Researcher: The target is a DUF4936 family protein from Craterilacuibacter, or possibly one domain of it: MTSLYIYYRPPQATAKLAQKISAMQAALAQESGIQGQLLRRCDDANTWMEVYPGIKQREVFGQALAQLLACHGLDEACGERHAEWFEYWPLEGTED

The starting binder is a nanobody: EVQLVESGGGLVQPGGSLRLSCAASDYLFSKNVMGWYRQAPGKGREFVAAINADGSTLYADSVKGRFTISRDNSKNTVYLQMNSLRAEDTAVYYCAAITVGSIWKFYWGQGTQVTVSS

Folding the sequences together gives this model.
């Protein structure tokens, strides 16, 4: 199980852009079963983060997200989208 | 240098067909989403079709049933077969690649003109 974290600084960090991202995330949730979140950095409201938890197939999910970015007109609106993948660490099974 | 090169545009009568091609550099094409967009005069760029690395496709409602996107991985080429063309399909058509790595970025071709006129 992995989570995808995508952060960026939109050239124009508007409510309209946030609404387009939210619509894309809703479509992705219907398609994938994974509900994303859109966050703003507490100390810099122009830095945004998308979070997608519980991903089982990284390449499949990444392709679906990229296709929906294209479909929803989000091709350049976010600026550079920095992506980082984190795996769940089942610490209960980890010896100490 | 990264390149996307479109070809196959031209003038066609309503009801006619055209096939657009887009040649991509290897790393733009491999494992990335490829797509077609179009821009009519005085309008914003609009999504036409996309195809995933695994061949899964998505179309704008305005072109479903008339346009078919496909890819040939051996030639690093994506195609757009356009049938039953209408005047409202007149636009510059752009090939796009969406890279999926540590930085997600869109790459654009120069565009090819499609004109549907009697």
């Amino acid at each position: 199980m992995t989570s995808l974290y995508i952060y960026y600084r939109p050239p124009q960090a508007t409510a309209k852009l946030a609404q387009k991202i939210s619509a894309m995330q809703a479509a992705l949730a219907q398609e994938s079963g994974i509900q994303g979140q859109l966050l703003r950095r507490c100390d810099d409201a122009n830095t945004w983060m998308e979070v997608y938890p519980g991903i089982k197939q990284r390449e499949v999910f990444g392709q679906a997200l990229a296709q929906l970015l294209a479909c929803h007109g989000l091709d350049e609106a976010c600026g550079e989208r920095h992506a980082e993948w984190f795996e769940y660490w089942p610490l209960e099974g980890t010896e100490d | 240098e990264v390149q996307l090169v479109e070809s196959g545009g031209g003038l066609v009568q309503p009801g006619g067909s055209l096939r657009l091609s887009c040649a991509a550099s290897d790393y733009l094409f491999s494992k990335n989403v490829m797509g077609w967009y179009r821009q009519a005069p005085g309008k914003g760029r609009e999504f036409v079709a996309a195809i995933n690395a695994d061949g899964s496709t998505l179309y704008a409602d305005s072109v479903k049933g008339r346009f078919t996107i496909s890819r040939d991985n051996s030639k690093n080429t994506v195609y757009l077969q356009m049938n039953s063309l209408r005047a409202e399909d007149t636009a510059v058509y752009y090939c796009a690649a969406i890279t999926v790595g540590s930085i997600w970025k869109f790459y654009w071709g120069q565009g090819t003109q499609v004109t549907v006129s009697s």

Where does it sit?

Modeller: Its framework and CDR2 lie against the target's helix from Gly62 to Cys71. CDR3 reaches across that helix and forms backbone hydrogen bonds with the target's Arg81 and Ala83. Numbering runs sequentially along each chain, without an antibody scheme. All structures and binding outcomes here are computed predictions, not measurements.

Researcher: Consider arginine in place of the binder's Lys105, in CDR3. Does it raise, lower or preserve predicted binding?

Modeller: It preserves it. Lysine has no stable contact with the target, while arginine forms a salt bridge with the target's Glu80. An exposed charge pair may gain little over contact with water. The starting design remains the parent, the best so far, on which each mutation is made.

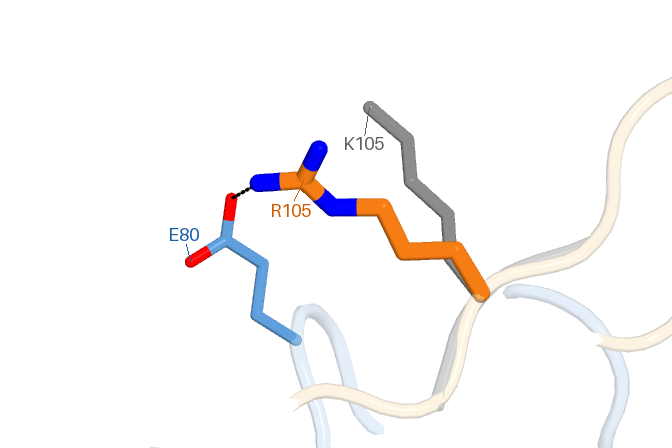
Arginine in place of Lys105 with the target's Glu80, showing the old side chain in gray, the new one in orange and target residues in blue. Each close-up shows one of several predicted models, with close polar atoms joined by dashes; only those that persist from model to model count as bonds in the text.

Researcher: My colleague thinks the variant with leucine in place of Trp104, in CDR3, binds more poorly than the parent. Is that true?

Modeller: Yes, according to the prediction. Tryptophan lies against the target's Gly62, Leu65, Ala66, Leu69, Arg81 and Ala83, and its backbone hydrogen-bonds to Arg81. The leucine variant has no reliable modelled arrangement. Leucine may fit this largely nonpolar patch badly, but there are no new contacts to check that against. Trp104 stays.

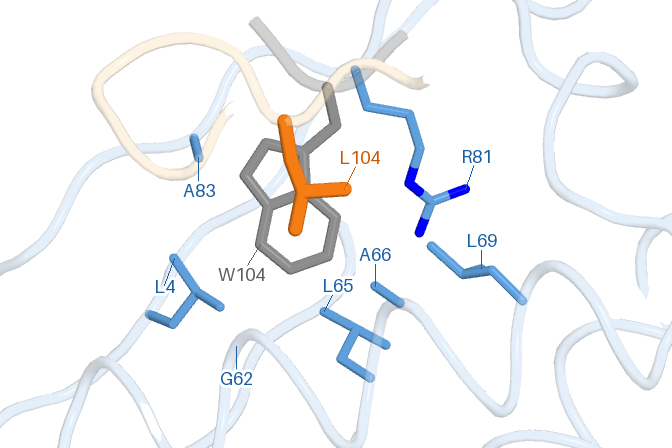
Leucine in place of Trp104, with target residues including Leu65, Ala66, Leu69, Arg81 and Ala83.

Researcher: Is arginine in place of Ile103, also in CDR3, expected to enhance or reduce affinity?

Modeller: It is expected to reduce it. Isoleucine rests on the target's Glu80 and His82. Arginine might seem a natural partner for the glutamate, but this variant cannot be placed on the target with confidence. Isoleucine's branched side chain favors an extended backbone, which may help the loop pair with the target. It is retained.

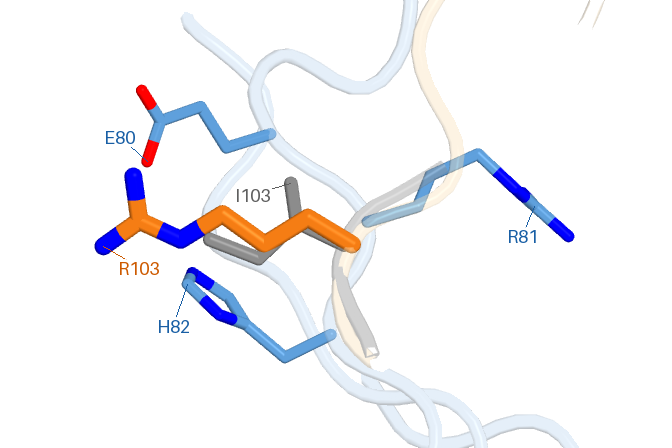
Arginine in place of Ile103, with the target's Glu80, Arg81 and His82.

Researcher: How would phenylalanine in place of Leu58, in CDR2, change the interaction?

Modeller: It is predicted to weaken it. Leucine sits against Gln67 and Cys71 on the target's helix, and with phenylalanine the complex becomes uncertain. A broad, rigid ring may be awkward to accommodate there. The parent is unchanged.

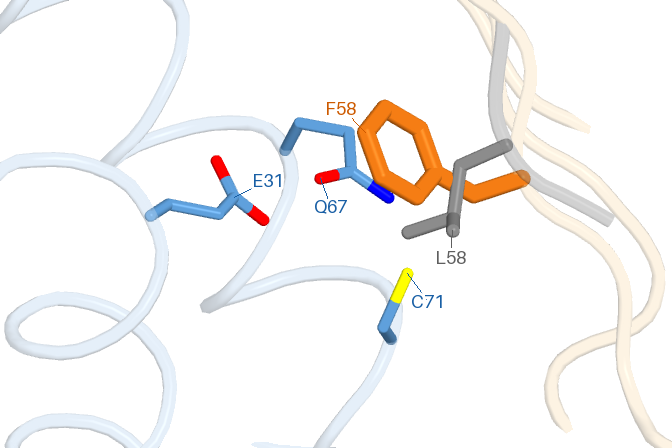
Phenylalanine in place of Leu58, with the target's Glu31, Gln67 and Cys71.

Researcher: Take isoleucine in place of Gly101, in CDR3. Does predicted binding rise, fall or hold?

Modeller: It falls. Glycine only grazes the target's Ala83, and the isoleucine variant yields no dependable placement. Glycine permits backbone angles that other residues resist, so it may be shaping the loop. We keep it.

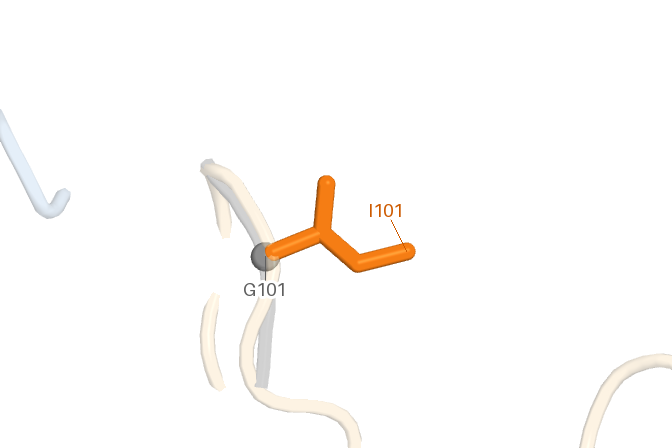
Isoleucine in place of Gly101, with no target residue near enough to be drawn.

Researcher: My colleague expects lysine in place of the binder's Leu58 to bind more poorly than the parent. Do the predictions agree?

Modeller: No, they have it binding more strongly. Lysine keeps leucine's contacts with the target's Gln67 and Cys71, adds Leu68, and forms a salt bridge with the target's Glu31. Its flexible carbon chain can apparently lie along the helix while delivering a charge at the tip, which neither leucine nor phenylalanine can do. This variant becomes the parent.

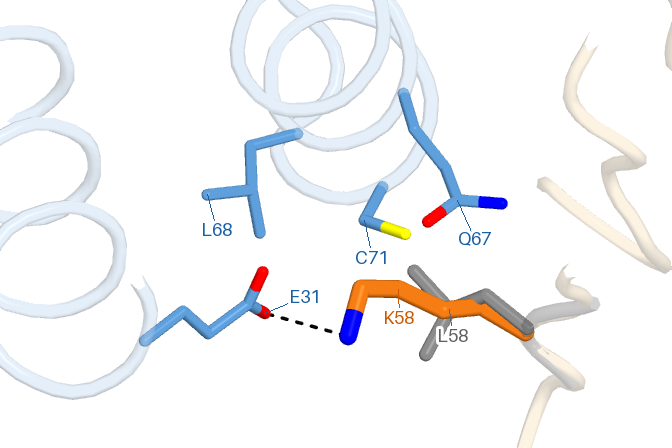
Lysine in place of Leu58, with the target's Glu31, Gln67, Leu68 and Cys71.

Researcher: Should glycine in place of the binder's Lys31, in CDR1, enhance affinity or reduce it?

Modeller: It is expected to do neither. In this parent, Lys31 makes a salt bridge with the target's Glu59 and a backbone hydrogen bond to the target's Gln63. Glycine loses the bridge but keeps the hydrogen bond, suggesting that the charge pair adds little. The mutation is not adopted.

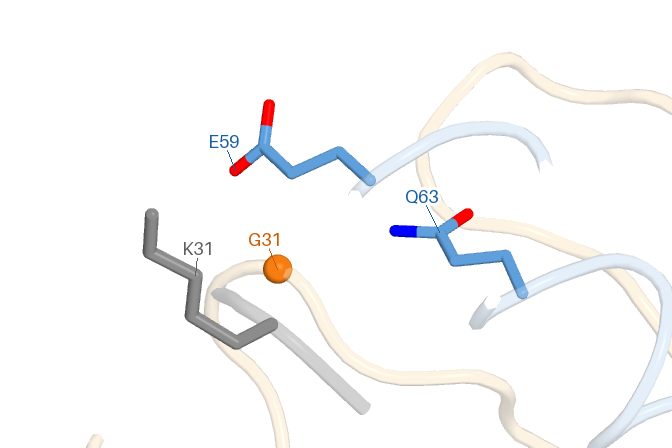
Glycine in place of Lys31, with the target's Glu59 and Gln63.

Researcher: What would leucine in place of Phe106, in CDR3, do to the interaction?

Modeller: The prediction is little change. Phenylalanine covers the target's Leu69, Ala70 and Asp75, whereas leucine touches Asp75 and Glu76. The binder's Tyr37 moves its hydrogen bond from the target's Ala70 backbone to Asp75, and the binder's Val33 loses the target's Ala66 and Gln67. The gains and losses seem to balance, and Phe106 stays.

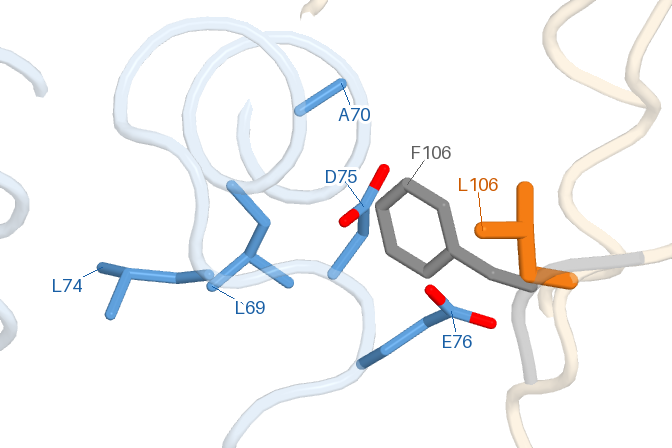
Leucine in place of Phe106, with the target's Leu69, Ala70, Leu74, Asp75 and Glu76.

Researcher: Consider isoleucine in place of the binder's Trp104. Does it raise, lower or preserve predicted binding?

Modeller: It raises it. Isoleucine keeps the backbone hydrogen bond to the target's Arg81 and the contact with Ala83, but gives up the rest of tryptophan's broad footprint, which in this parent includes the target's Leu4 and Ile6. The binder's Trp108 also loses a hydrogen bond to the target's Glu76. These contacts do not explain the gain. Isoleucine branches closer to the backbone than leucine and may better support strand pairing, although leucine was tried on a different parent. Ile104 is carried forward.

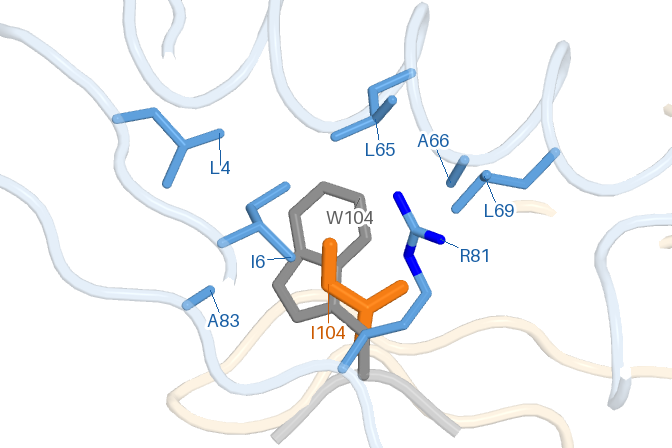
Isoleucine in place of Trp104, with target residues including Ile6, Leu65, Leu69, Arg81 and Ala83.

Researcher: Is my colleague right that tyrosine in place of Ala50, in CDR2, binds more poorly than the parent?

Modeller: Yes, predicted binding is much weaker. Alanine only brushes the target's Gln67. Tyrosine rests against the target's Gln63 and hydrogen-bonds to it, but the whole binder shifts. Its Lys31 loses the backbone bond to Gln63, and its Val33 leaves the target's Ala66 and Gln67. New contacts, including a salt bridge from the binder's Arg45 to the target's Asp75, do not compensate. The ring probably needs more room than the original arrangement allows, so Ala50 stays.

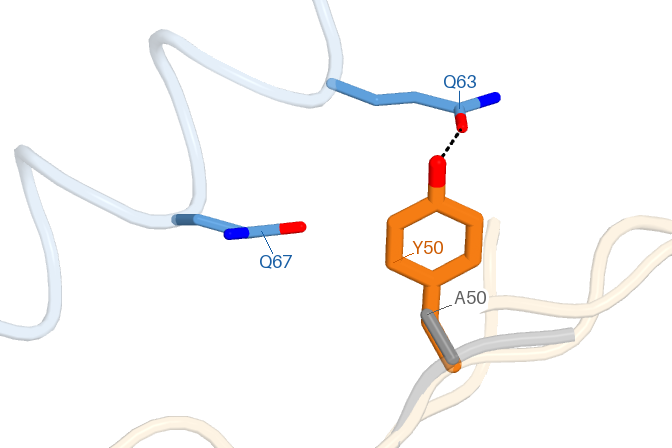
Tyrosine in place of Ala50, with the target's Gln63 and Gln67 and the old binder overlaid on the new pose.

Researcher: Is alanine in place of Asn52, in CDR2, expected to be affinity-enhancing or affinity-reducing?

Modeller: Neither is expected. Asparagine touches the target's Gln63 and Gln67 and hydrogen-bonds to the latter, while alanine merely touches Gln67. That bond seems dispensable, perhaps because water can substitute for it. The parent keeps Asn52.

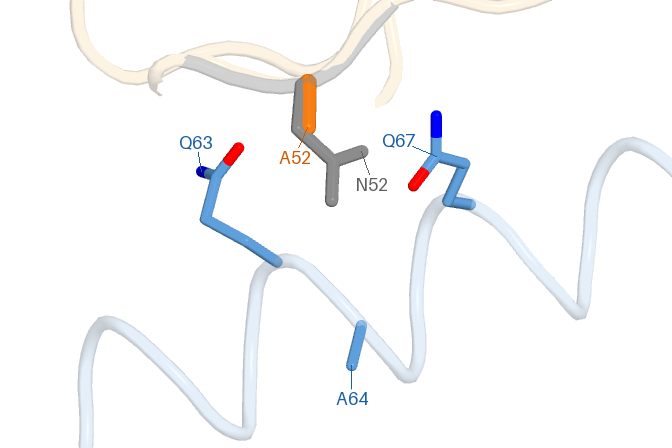
Alanine in place of Asn52, with the target's Gln63, Ala64 and Gln67.

Researcher: How would putting leucine back in place of the binder's Lys58 change the interaction?

Modeller: It would weaken it, by the prediction. Leucine still meets the target's Gln67 and Cys71, but the Glu31 salt bridge and Leu68 contact disappear. This supports the value of lysine's reach and charge, now with Ile104 present. Lys58 stays.

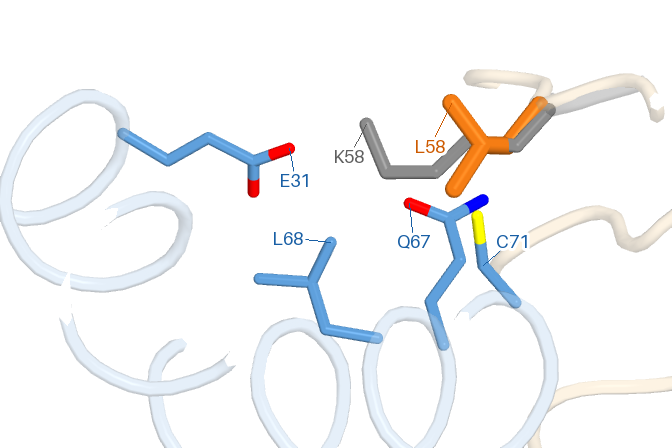
Leucine in place of Lys58, with the target's Glu31, Gln67, Leu68 and Cys71.

Researcher: With glutamate in place of the binder's Gly101, does predicted binding go up, go down or stay level?

Modeller: It goes down. Both residues make only glancing contact with the target's Ala83, so the contacts offer no explanation. With a nonpolar and a charged replacement both faring worse, I infer that the loop benefits from glycine's freedom. Gly101 remains.

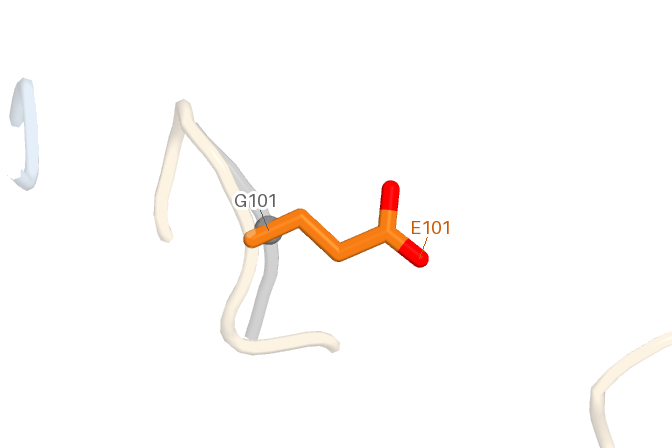
Glutamate in place of Gly101, with no target residue within drawing range.

Researcher: My colleague suspects that threonine in place of Ile51, in CDR2, binds more poorly than the parent. Is that so?

Modeller: No, predicted binding is comparable. Either residue scarcely reaches the target's Gln67, and threonine preserves the branching near the backbone, so the interface probably changes little. We stay with Ile51.

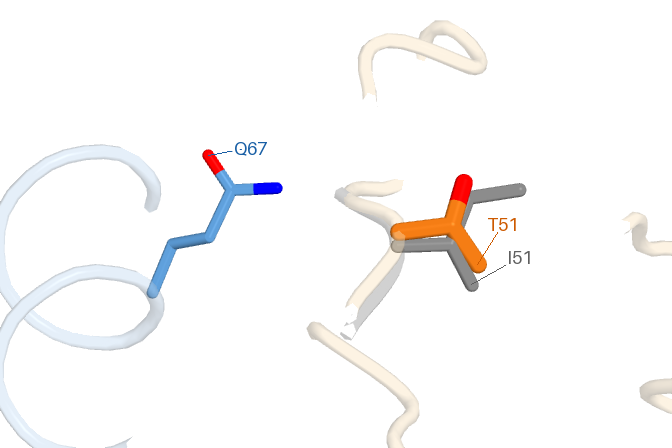
Threonine in place of Ile51, with the target's Gln67.

Researcher: Would you expect glutamine in place of Ile98, in CDR3, to enhance or reduce affinity?

Modeller: It is expected to reduce it greatly. Both side chains contact the target's Ala66, but with glutamine the binder moves. Its Val33 loses the target's Gln63 and Ala66, and its Lys31 loses the backbone bond to Gln63. The binder's Arg45, Phe47 and Asn52 find new contacts without making up the loss. Alanine's methyl group offers a polar amide no hydrogen-bonding partner, which may unsettle the fit. Ile98 is kept.

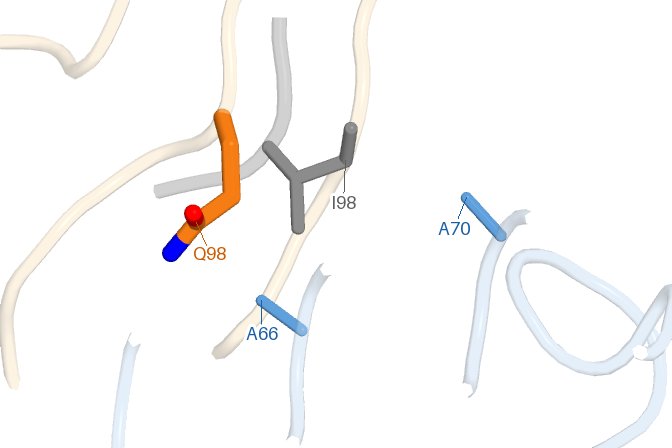
Glutamine in place of Ile98, with the target's Ala66 and Ala70.

Researcher: How would glycine in place of the binder's Lys31 change the interaction in the current parent?

Modeller: It is predicted to strengthen it. As before, the salt bridge to the target's Glu59 goes and the backbone bond to the target's Gln63 remains, so the contacts do not account for the improvement. The mutation was neutral with Trp104 and helps with Ile104, suggesting that its effect depends on the rest of the binder. This variant becomes the parent.

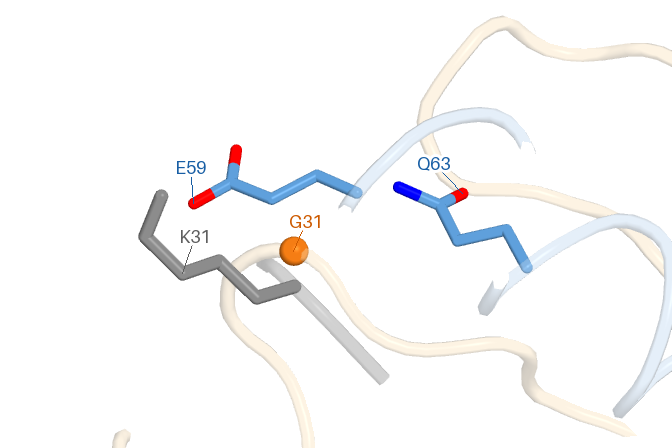
Glycine in place of Lys31 in the Ile104 parent, with the target's Glu59 and Gln63.

Researcher: Which design is best overall?

Modeller: The one carrying Gly31, Lys58 and Ile104: EVQLVESGGGLVQPGGSLRLSCAASDYLFSGNVMGWYRQAPGKGREFVAAINADGSTKYADSVKGRFTISRDNSKNTVYLQMNSLRAEDTAVYYCAAITVGSIIKFYWGQGTQVTVSS

It is predicted to bind far better than the starting design, with a confidently modelled interface. Its Ile104 now nestles against the target's Ile6 and Leu69, and its Arg45 forms a salt bridge with the target's Glu76.

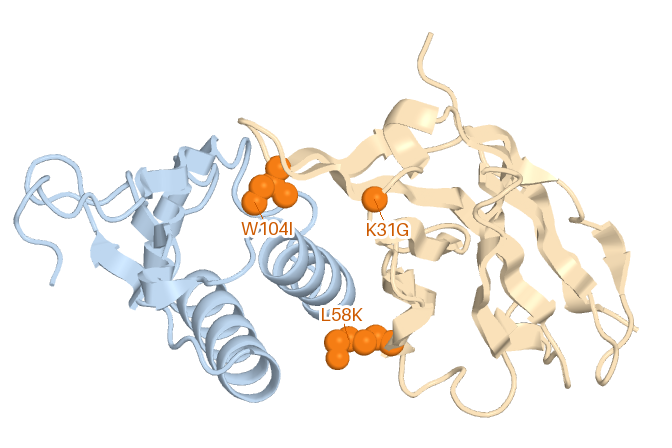
The whole final complex, with the target in pale blue, the binder in pale orange and the side chains that differ from the start as orange spheres.

Researcher: So what does this target want from a binder?

Modeller: The predictions favor close, mostly nonpolar cover for the target's helix, supplied by the binder's Val33, Tyr37, Phe47 and Ile98, with small Ala50 leaving room. At binder position 58 they favor a long, positive side chain that lies along the helix and reaches the target's Glu31. In CDR3 they favor glycine at 101 and isoleucines at 103 and 104, with the backbone of 102 and 104 pairing with the target's Ala83 and Arg81. Position 31 needs no side chain to hydrogen-bond to the target's Gln63, and binder positions 51, 52, 105 and 106 tolerate the replacements tried.

The predictions argue most strongly against bulky tyrosine at binder position 50 and polar glutamine at 98, both of which displace the binder. They also disfavor phenylalanine at 58, replacing Gly101, arginine at 103 and leucine at 104. Added salt bridges are not automatically rewarded: the predicted gain comes at position 58, where the charge arrives together with packing against the helix.